The target is a bacterial UrcA family protein.

Target sequence: MRAFPAAGAIIVMLVSAPDAVAQTIRTTATEAHWKSGVVQLAIKADLPDDCTRLVRAIAKGVTTRTLAVEVTVVREPTAQCGRSAGRVERSYSYNFPGITQAATAVTLRFLRDGQELGRETTPIAASTPIRR

Starting minibinder: QEEEDFTQFKSFEDFIKFFKEWRKSNPEVKEILKRLKKLGGRVTLEDLKRFEKELEAKEIYDHVNLIKAYELAIKARQQ

The predicted pose of the binder on its target:
């Protein structure tokens, strides 16, 4: 049977999204709380592979009541990583001491080699004096 | 621009109190604390940025963030 349909009706748009998505940093949970002059940040990060990790979170300043944070992402293959197929989830905690409650949100920029792999803004929950 | 003080620090002594209580057993933090105390309230933004770079090279990021918070307090008071 020689039914060769003309190739032209189906243009697969070359979406680079699979590679871009595989390299992005996402979070499955982000919580920020203010307590006693410290912004405490907890992240469950969805990472591209088990050789990828978050190594530091650095405050860059406060503008418009938002604490700007840059999170450095590295990928370092070792003998103990690269064996899992696919994305992994890891938990991280960071502290930003000396910040008042006037800061009401945190913006995270996830950077690897200066390239932004993700961005997220999360409200800062204030500790209340309400007894429980 | 920065009329509202976003920091907890009313004085150098407040900053030093936070700096001392955070990871106070770390010998690298103790060394920098000793140098900060020697400068006292005369510490400049340039001094603080130098300490940031030293702490960052030692991967002591919580104290980098603490110094950056004190820089905001100094900037708020200069004007």

All structures and shifts in binding described here were predicted by computation, and none was checked by measurement.

The first variant made the change N65I in helix 4 of the binder, where the asparagine hydrogen-bonded to the backbone of target A57 and A59 and lay against F96. Predicted affinity decreased sharply, and the binder could not be placed reliably. Isoleucine has no polar group, so it probably left the backbone of this target strand without a partner.

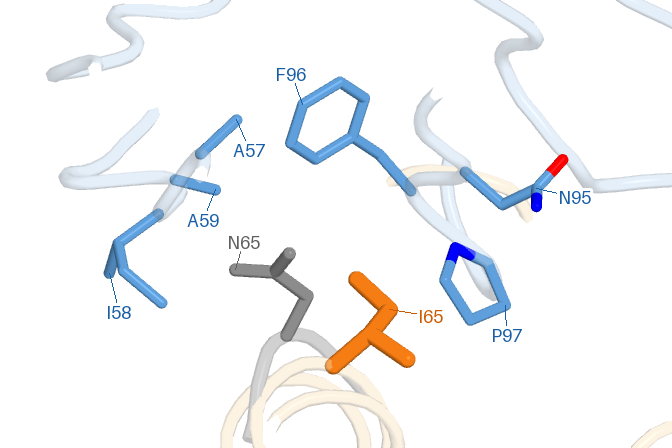
N65I overlaid on the starting pose near target A57, A59 and F96, with the old side chain gray, the new one orange and target residues blue. In every panel, a dashed line is a polar contact in that particular model; a bond that most other predictions lack is treated as absent in the text.

F6W altered a binder loop residue that touched target V62, R65 and A102 and hydrogen-bonded to T100 through its backbone. The variant underperformed the starting design in silico and gave no dependable complex. The larger indole may have fitted poorly in the space the phenyl ring had filled.

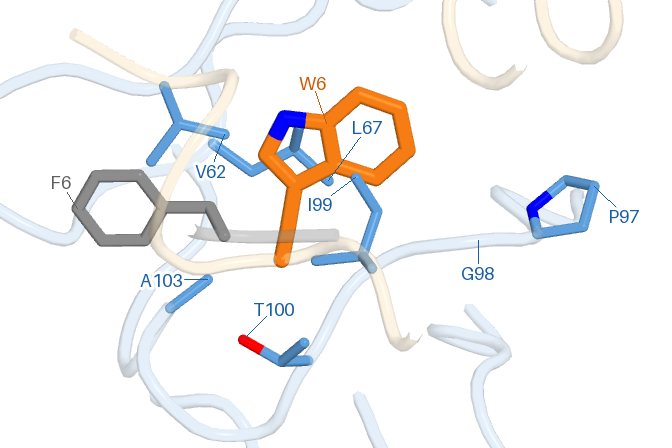
F6W overlaid on the starting pose near target V62, I99 and T100.

In helix 4, L66K replaced a leucine that rested on target P97. This variant was predicted to bind far worse than the start, and its position on the target was uncertain. A charged lysine is probably a poor partner for the nonpolar proline ring.

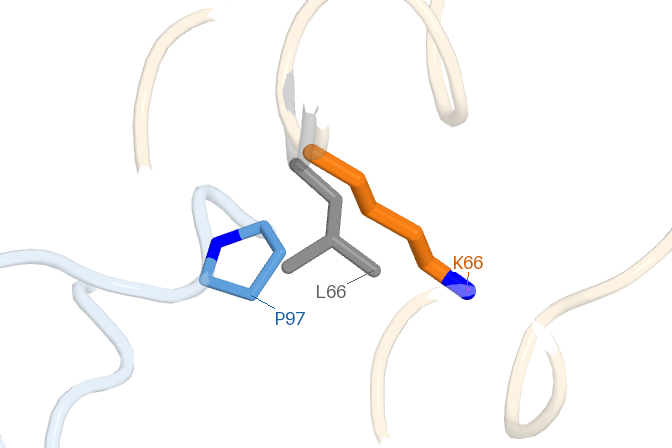
L66K beside target P97.

N65W put an aromatic side chain in place of the asparagine that bonded to the backbone of target A57 and A59. It underperformed the start by a wide margin in silico, with no clear binding mode. As with isoleucine, losing the small amide was the likely cost, perhaps compounded by bulk.

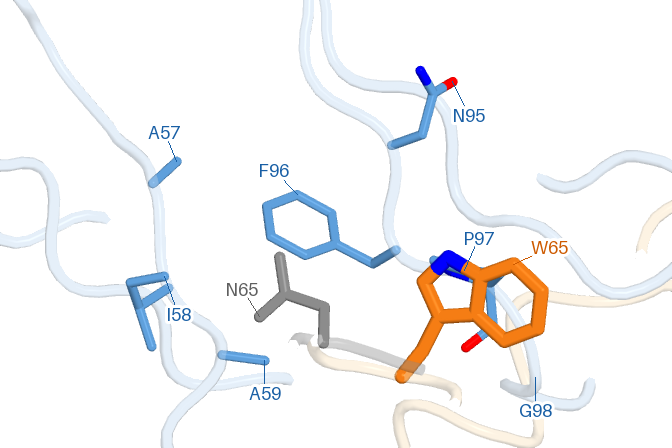
N65W overlaid on the starting pose near target A57, A59 and F96.

F18Y added a hydroxyl to a helix 1 ring that only grazed target P97. Predicted affinity was essentially unchanged, and the starting design remained the running best. The tyrosine brushed target S36, G37, P97 and G98, apparently too lightly to matter.

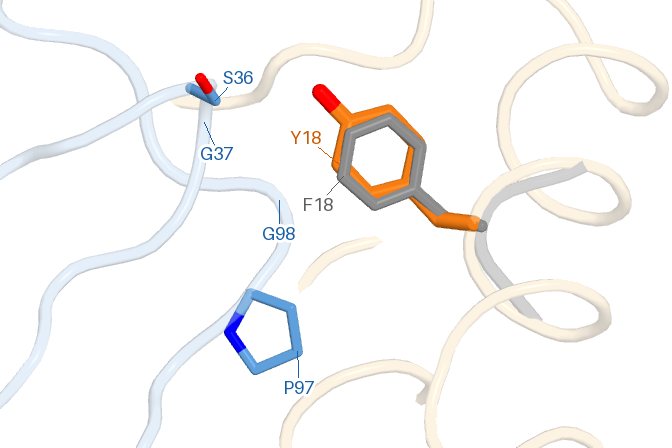
F18Y with target S36, G37, P97 and G98.

A69I enlarged a helix 4 alanine that sat against target G98. A large decrease in predicted affinity followed, and no reliable complex emerged. Alanine facing glycine lets two backbones approach closely, and a branched side chain may have held them apart.

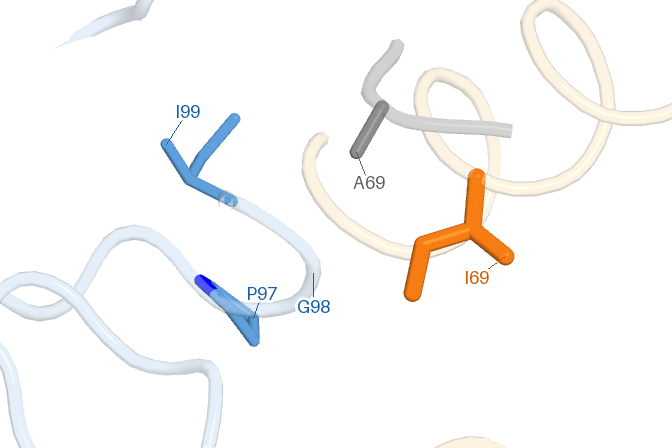
A69I overlaid on the starting pose near target P97, G98 and I99.

Y61V shortened the helix 4 residue that lay across target R56 and I58. The variant was predicted to bind much worse than the start and had no well-defined placement. Valine probably lacked the reach and flat surface needed to cover those side chains.

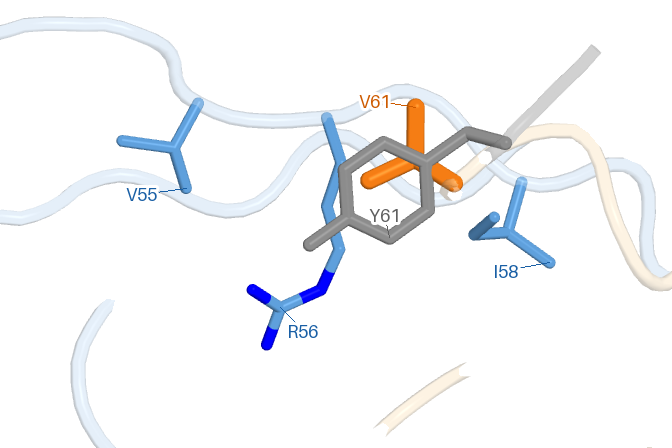
Y61V overlaid on the starting pose near target V55, R56 and I58.

T7F changed a binder loop threonine that made only glancing contact with target G98 and T100. Predicted affinity increased greatly, and this variant became the running best. The new ring settled against target V62 and I99, likely burying nonpolar surface that threonine had left unused. Elsewhere, binder Q8 gained contact with target I99 and a hydrogen bond to its backbone, and binder D62 gained a hydrogen bond to target N95. Binder A69 lost its contact with target G98.

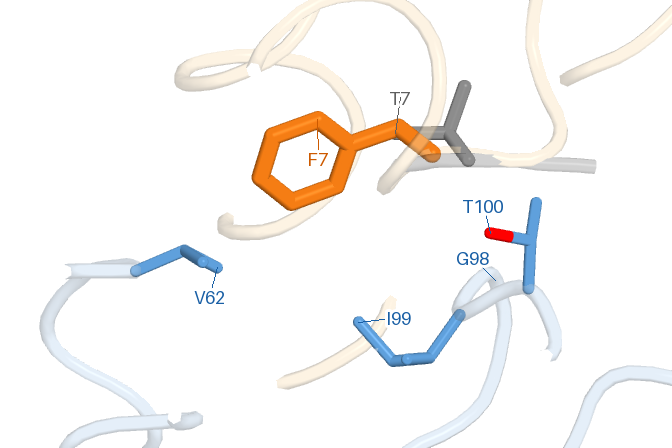
T7F with target V62, G98, I99 and T100.

With T7F carried forward, L72S replaced a helix 4 leucine that now leaned on target G61. The variant badly underperformed the running best in silico and could not be positioned with confidence. A small polar serine probably gave up the nonpolar cover that leucine provided.

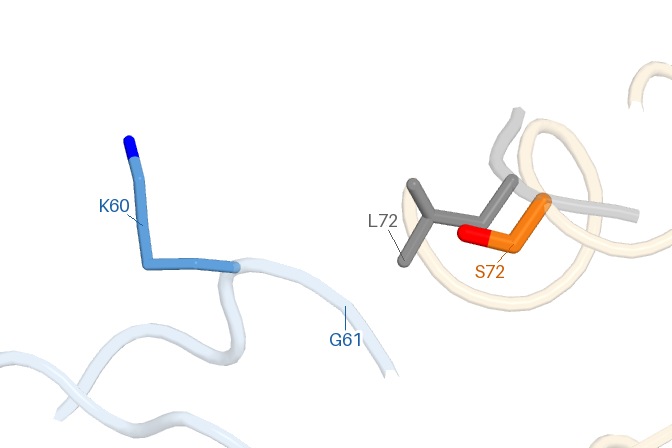
L72S beside target K60 and G61.

K68Y exchanged a helix 4 lysine that touched target I58 and lay close to the like charge of target K60. Predicted affinity decreased steeply, and the binding mode was unresolved. Any relief of charge repulsion seems to have been outweighed, possibly because a rigid ring could not fit where the flexible chain had lain.

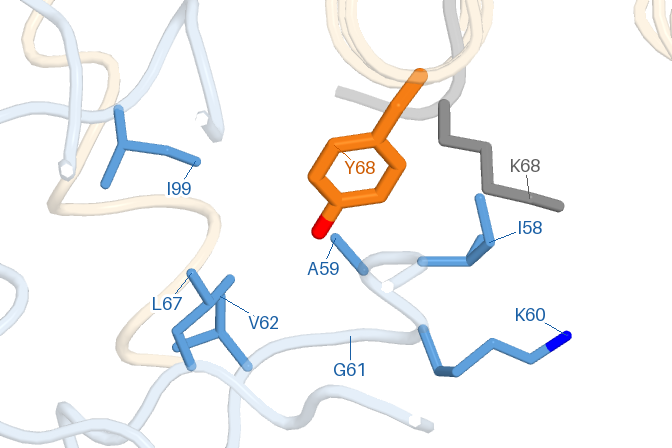
K68Y overlaid on the earlier pose near target I58, K60 and V62.

D62H, also in helix 4, replaced the aspartate that touched and hydrogen-bonded to target N95. The result was predicted to bind far worse than the running best. Histidine contacted target Y94 and N95 and bonded to the N95 backbone, but binder N65 lost its own bond to that backbone. Binder F6 also lost a hydrogen bond to target T100, and binder V64 came away from target I58. Accommodating the ring may have shifted the wider interface.

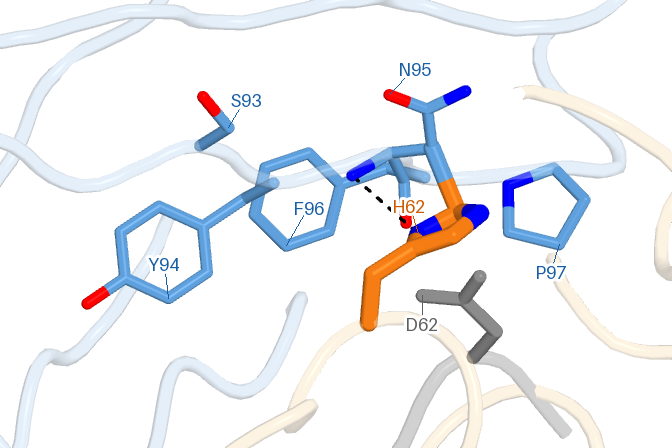
D62H with target Y94, N95 and F96.

F6W was next tried alongside T7F, with binder F6 still touching target V62, R65 and A102 and bonded to T100. In silico, it underperformed the running best severely. Tryptophan kept the T100 bonds and met target G61, V62 and I99, while binder F7 lost both V62 and I99 and binder D62 no longer nestled against target N95. The neighbouring rings appeared to compete for one patch.

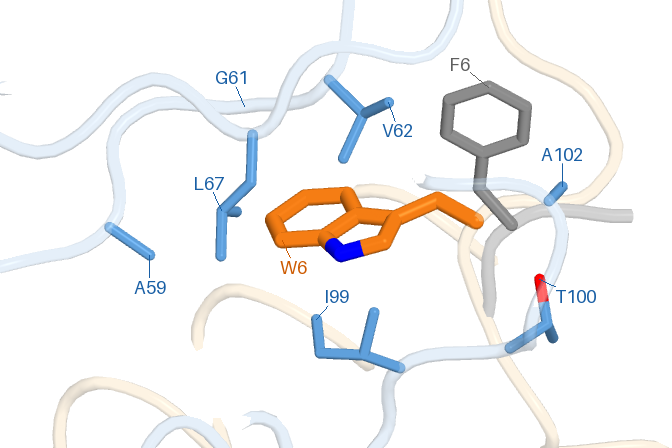
F6W with target G61, V62, I99 and T100.

L66Y placed an aromatic ring at the helix 4 position that lay on target P97. Predicted affinity decreased by a large amount. Tyrosine still touched P97, but binder Q8 lost its contacts with target G37 and I99, including the bond to the I99 backbone. The larger, more polar side chain may have disturbed the seating of the binder loop.

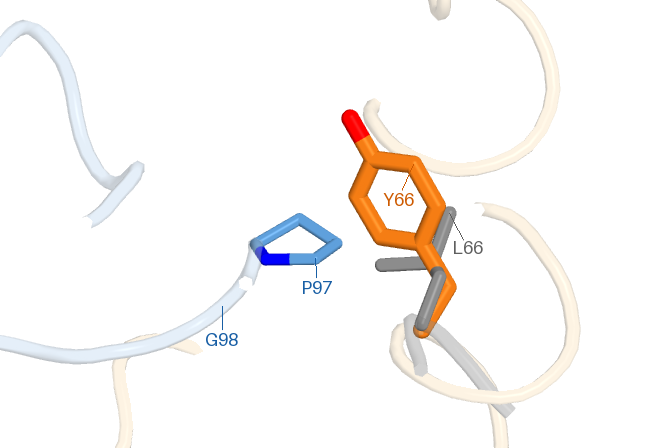
L66Y beside target P97 and G98.

In helix 3, E56W replaced a binder glutamate that formed a salt bridge with target R56. This variant was predicted to bind much worse than the running best, and no trustworthy arrangement was found. Loss of the charge pair is a plausible cause, although the added bulk could also have contributed.

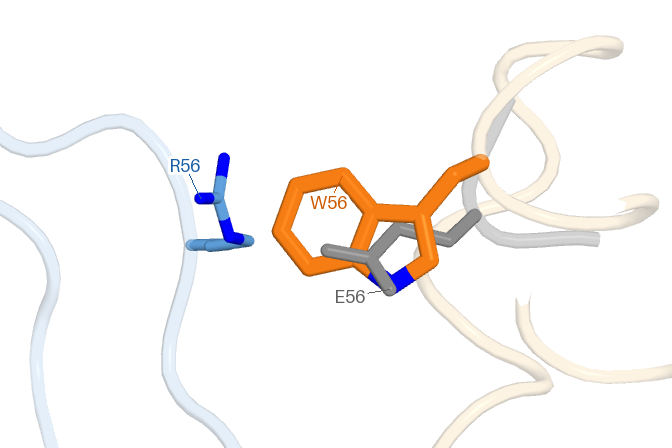
E56W overlaid on the earlier pose near target R56.

D5E lengthened an acidic binder loop residue whose backbone hydrogen-bonded to target T100. The variant outperformed the running best in silico and took its place. Glutamate kept that bond, formed a salt bridge with target R65 and touched A102, while binder A69 regained contact with target G98. The extra methylene probably brought the carboxylate within reach of the arginine.

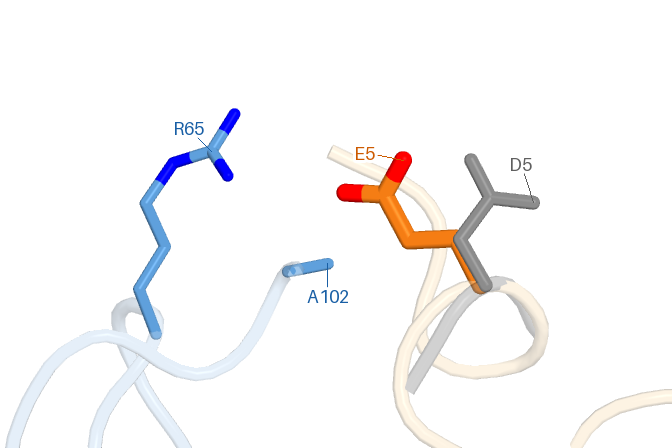
D5E with target R65 and A102.

On the D5E/T7F design, A69I again replaced the alanine facing target G98. Predicted affinity decreased sharply, and the binder had no settled position. Agreement with the earlier A69I result suggested that this spot left little room in either background.

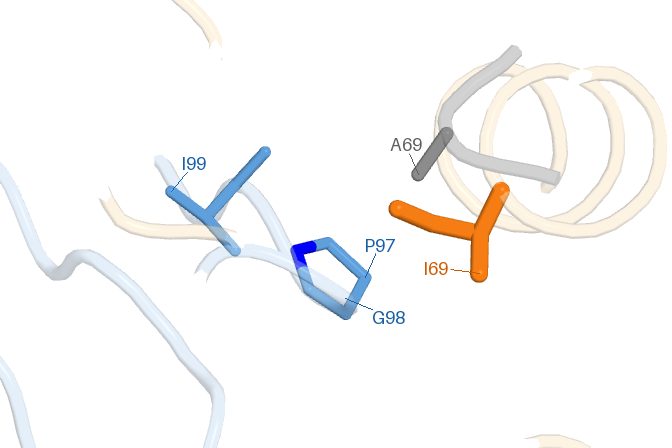
A69I overlaid on the earlier pose near target P97, G98 and I99.

L72F swapped the leucine against target G61 for a larger nonpolar residue. It was predicted to bind far worse than the running best and yielded no credible complex. Together with L72S, this suggested that leucine's size and shape mattered, and that being nonpolar was not enough.

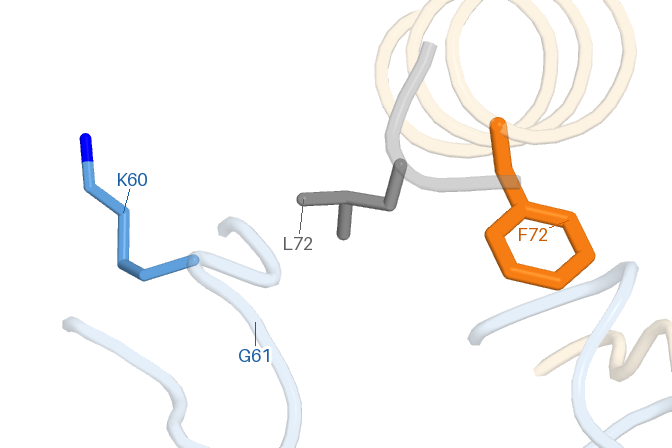
L72F overlaid on the earlier pose near target K60 and G61.

The best design overall was D5E/T7F, which had a confidently modelled interface and was predicted to bind far better than the start.

Final sequence: QEEEEFFQFKSFEDFIKFFKEWRKSNPEVKEILKRLKKLGGRVTLEDLKRFEKELEAKEIYDHVNLIKAYELAIKARQQ

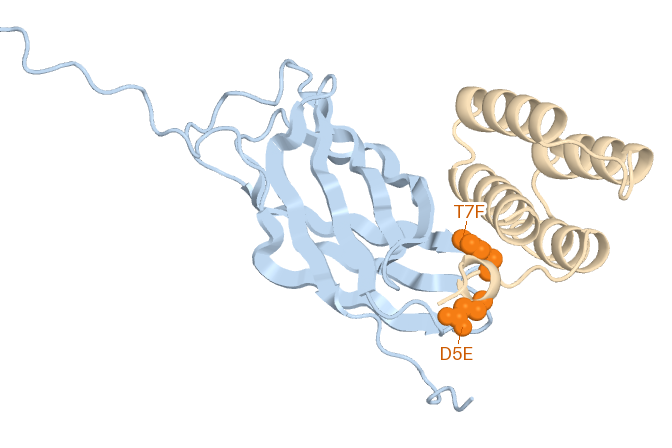
The final complex, with the target pale blue, the binder pale orange and the D5E/T7F side chains as orange spheres.

The predictions favored a binder that held this target with both a loop and a helix. In the loop, they favored glutamate at position 5 to reach target R65, phenylalanine over tryptophan at 6, and another phenylalanine at 7 to cover target V62 and I99. Backbone hydrogen bonds from binder F6 and Q8 to target T100 and G98 aligned this segment.

In helix 4, they favored tyrosine at 61 over target R56 and I58, aspartate at 62 for target N95, and asparagine at 65 to bond with the target's strand backbones. They also favored leucines at 66 and 72 against target P97 and G61, a flexible lysine at 68, a small alanine at 69 and, in helix 3, glutamate at 56 opposite target R56. They disfavored removing these polar partners, shrinking positions 61 or 72, putting lysine against target P97, and adding bulk to the closely fitted helix face. The predicted gains came from loop side chains that had been doing little and could be extended toward nearby complementary surface.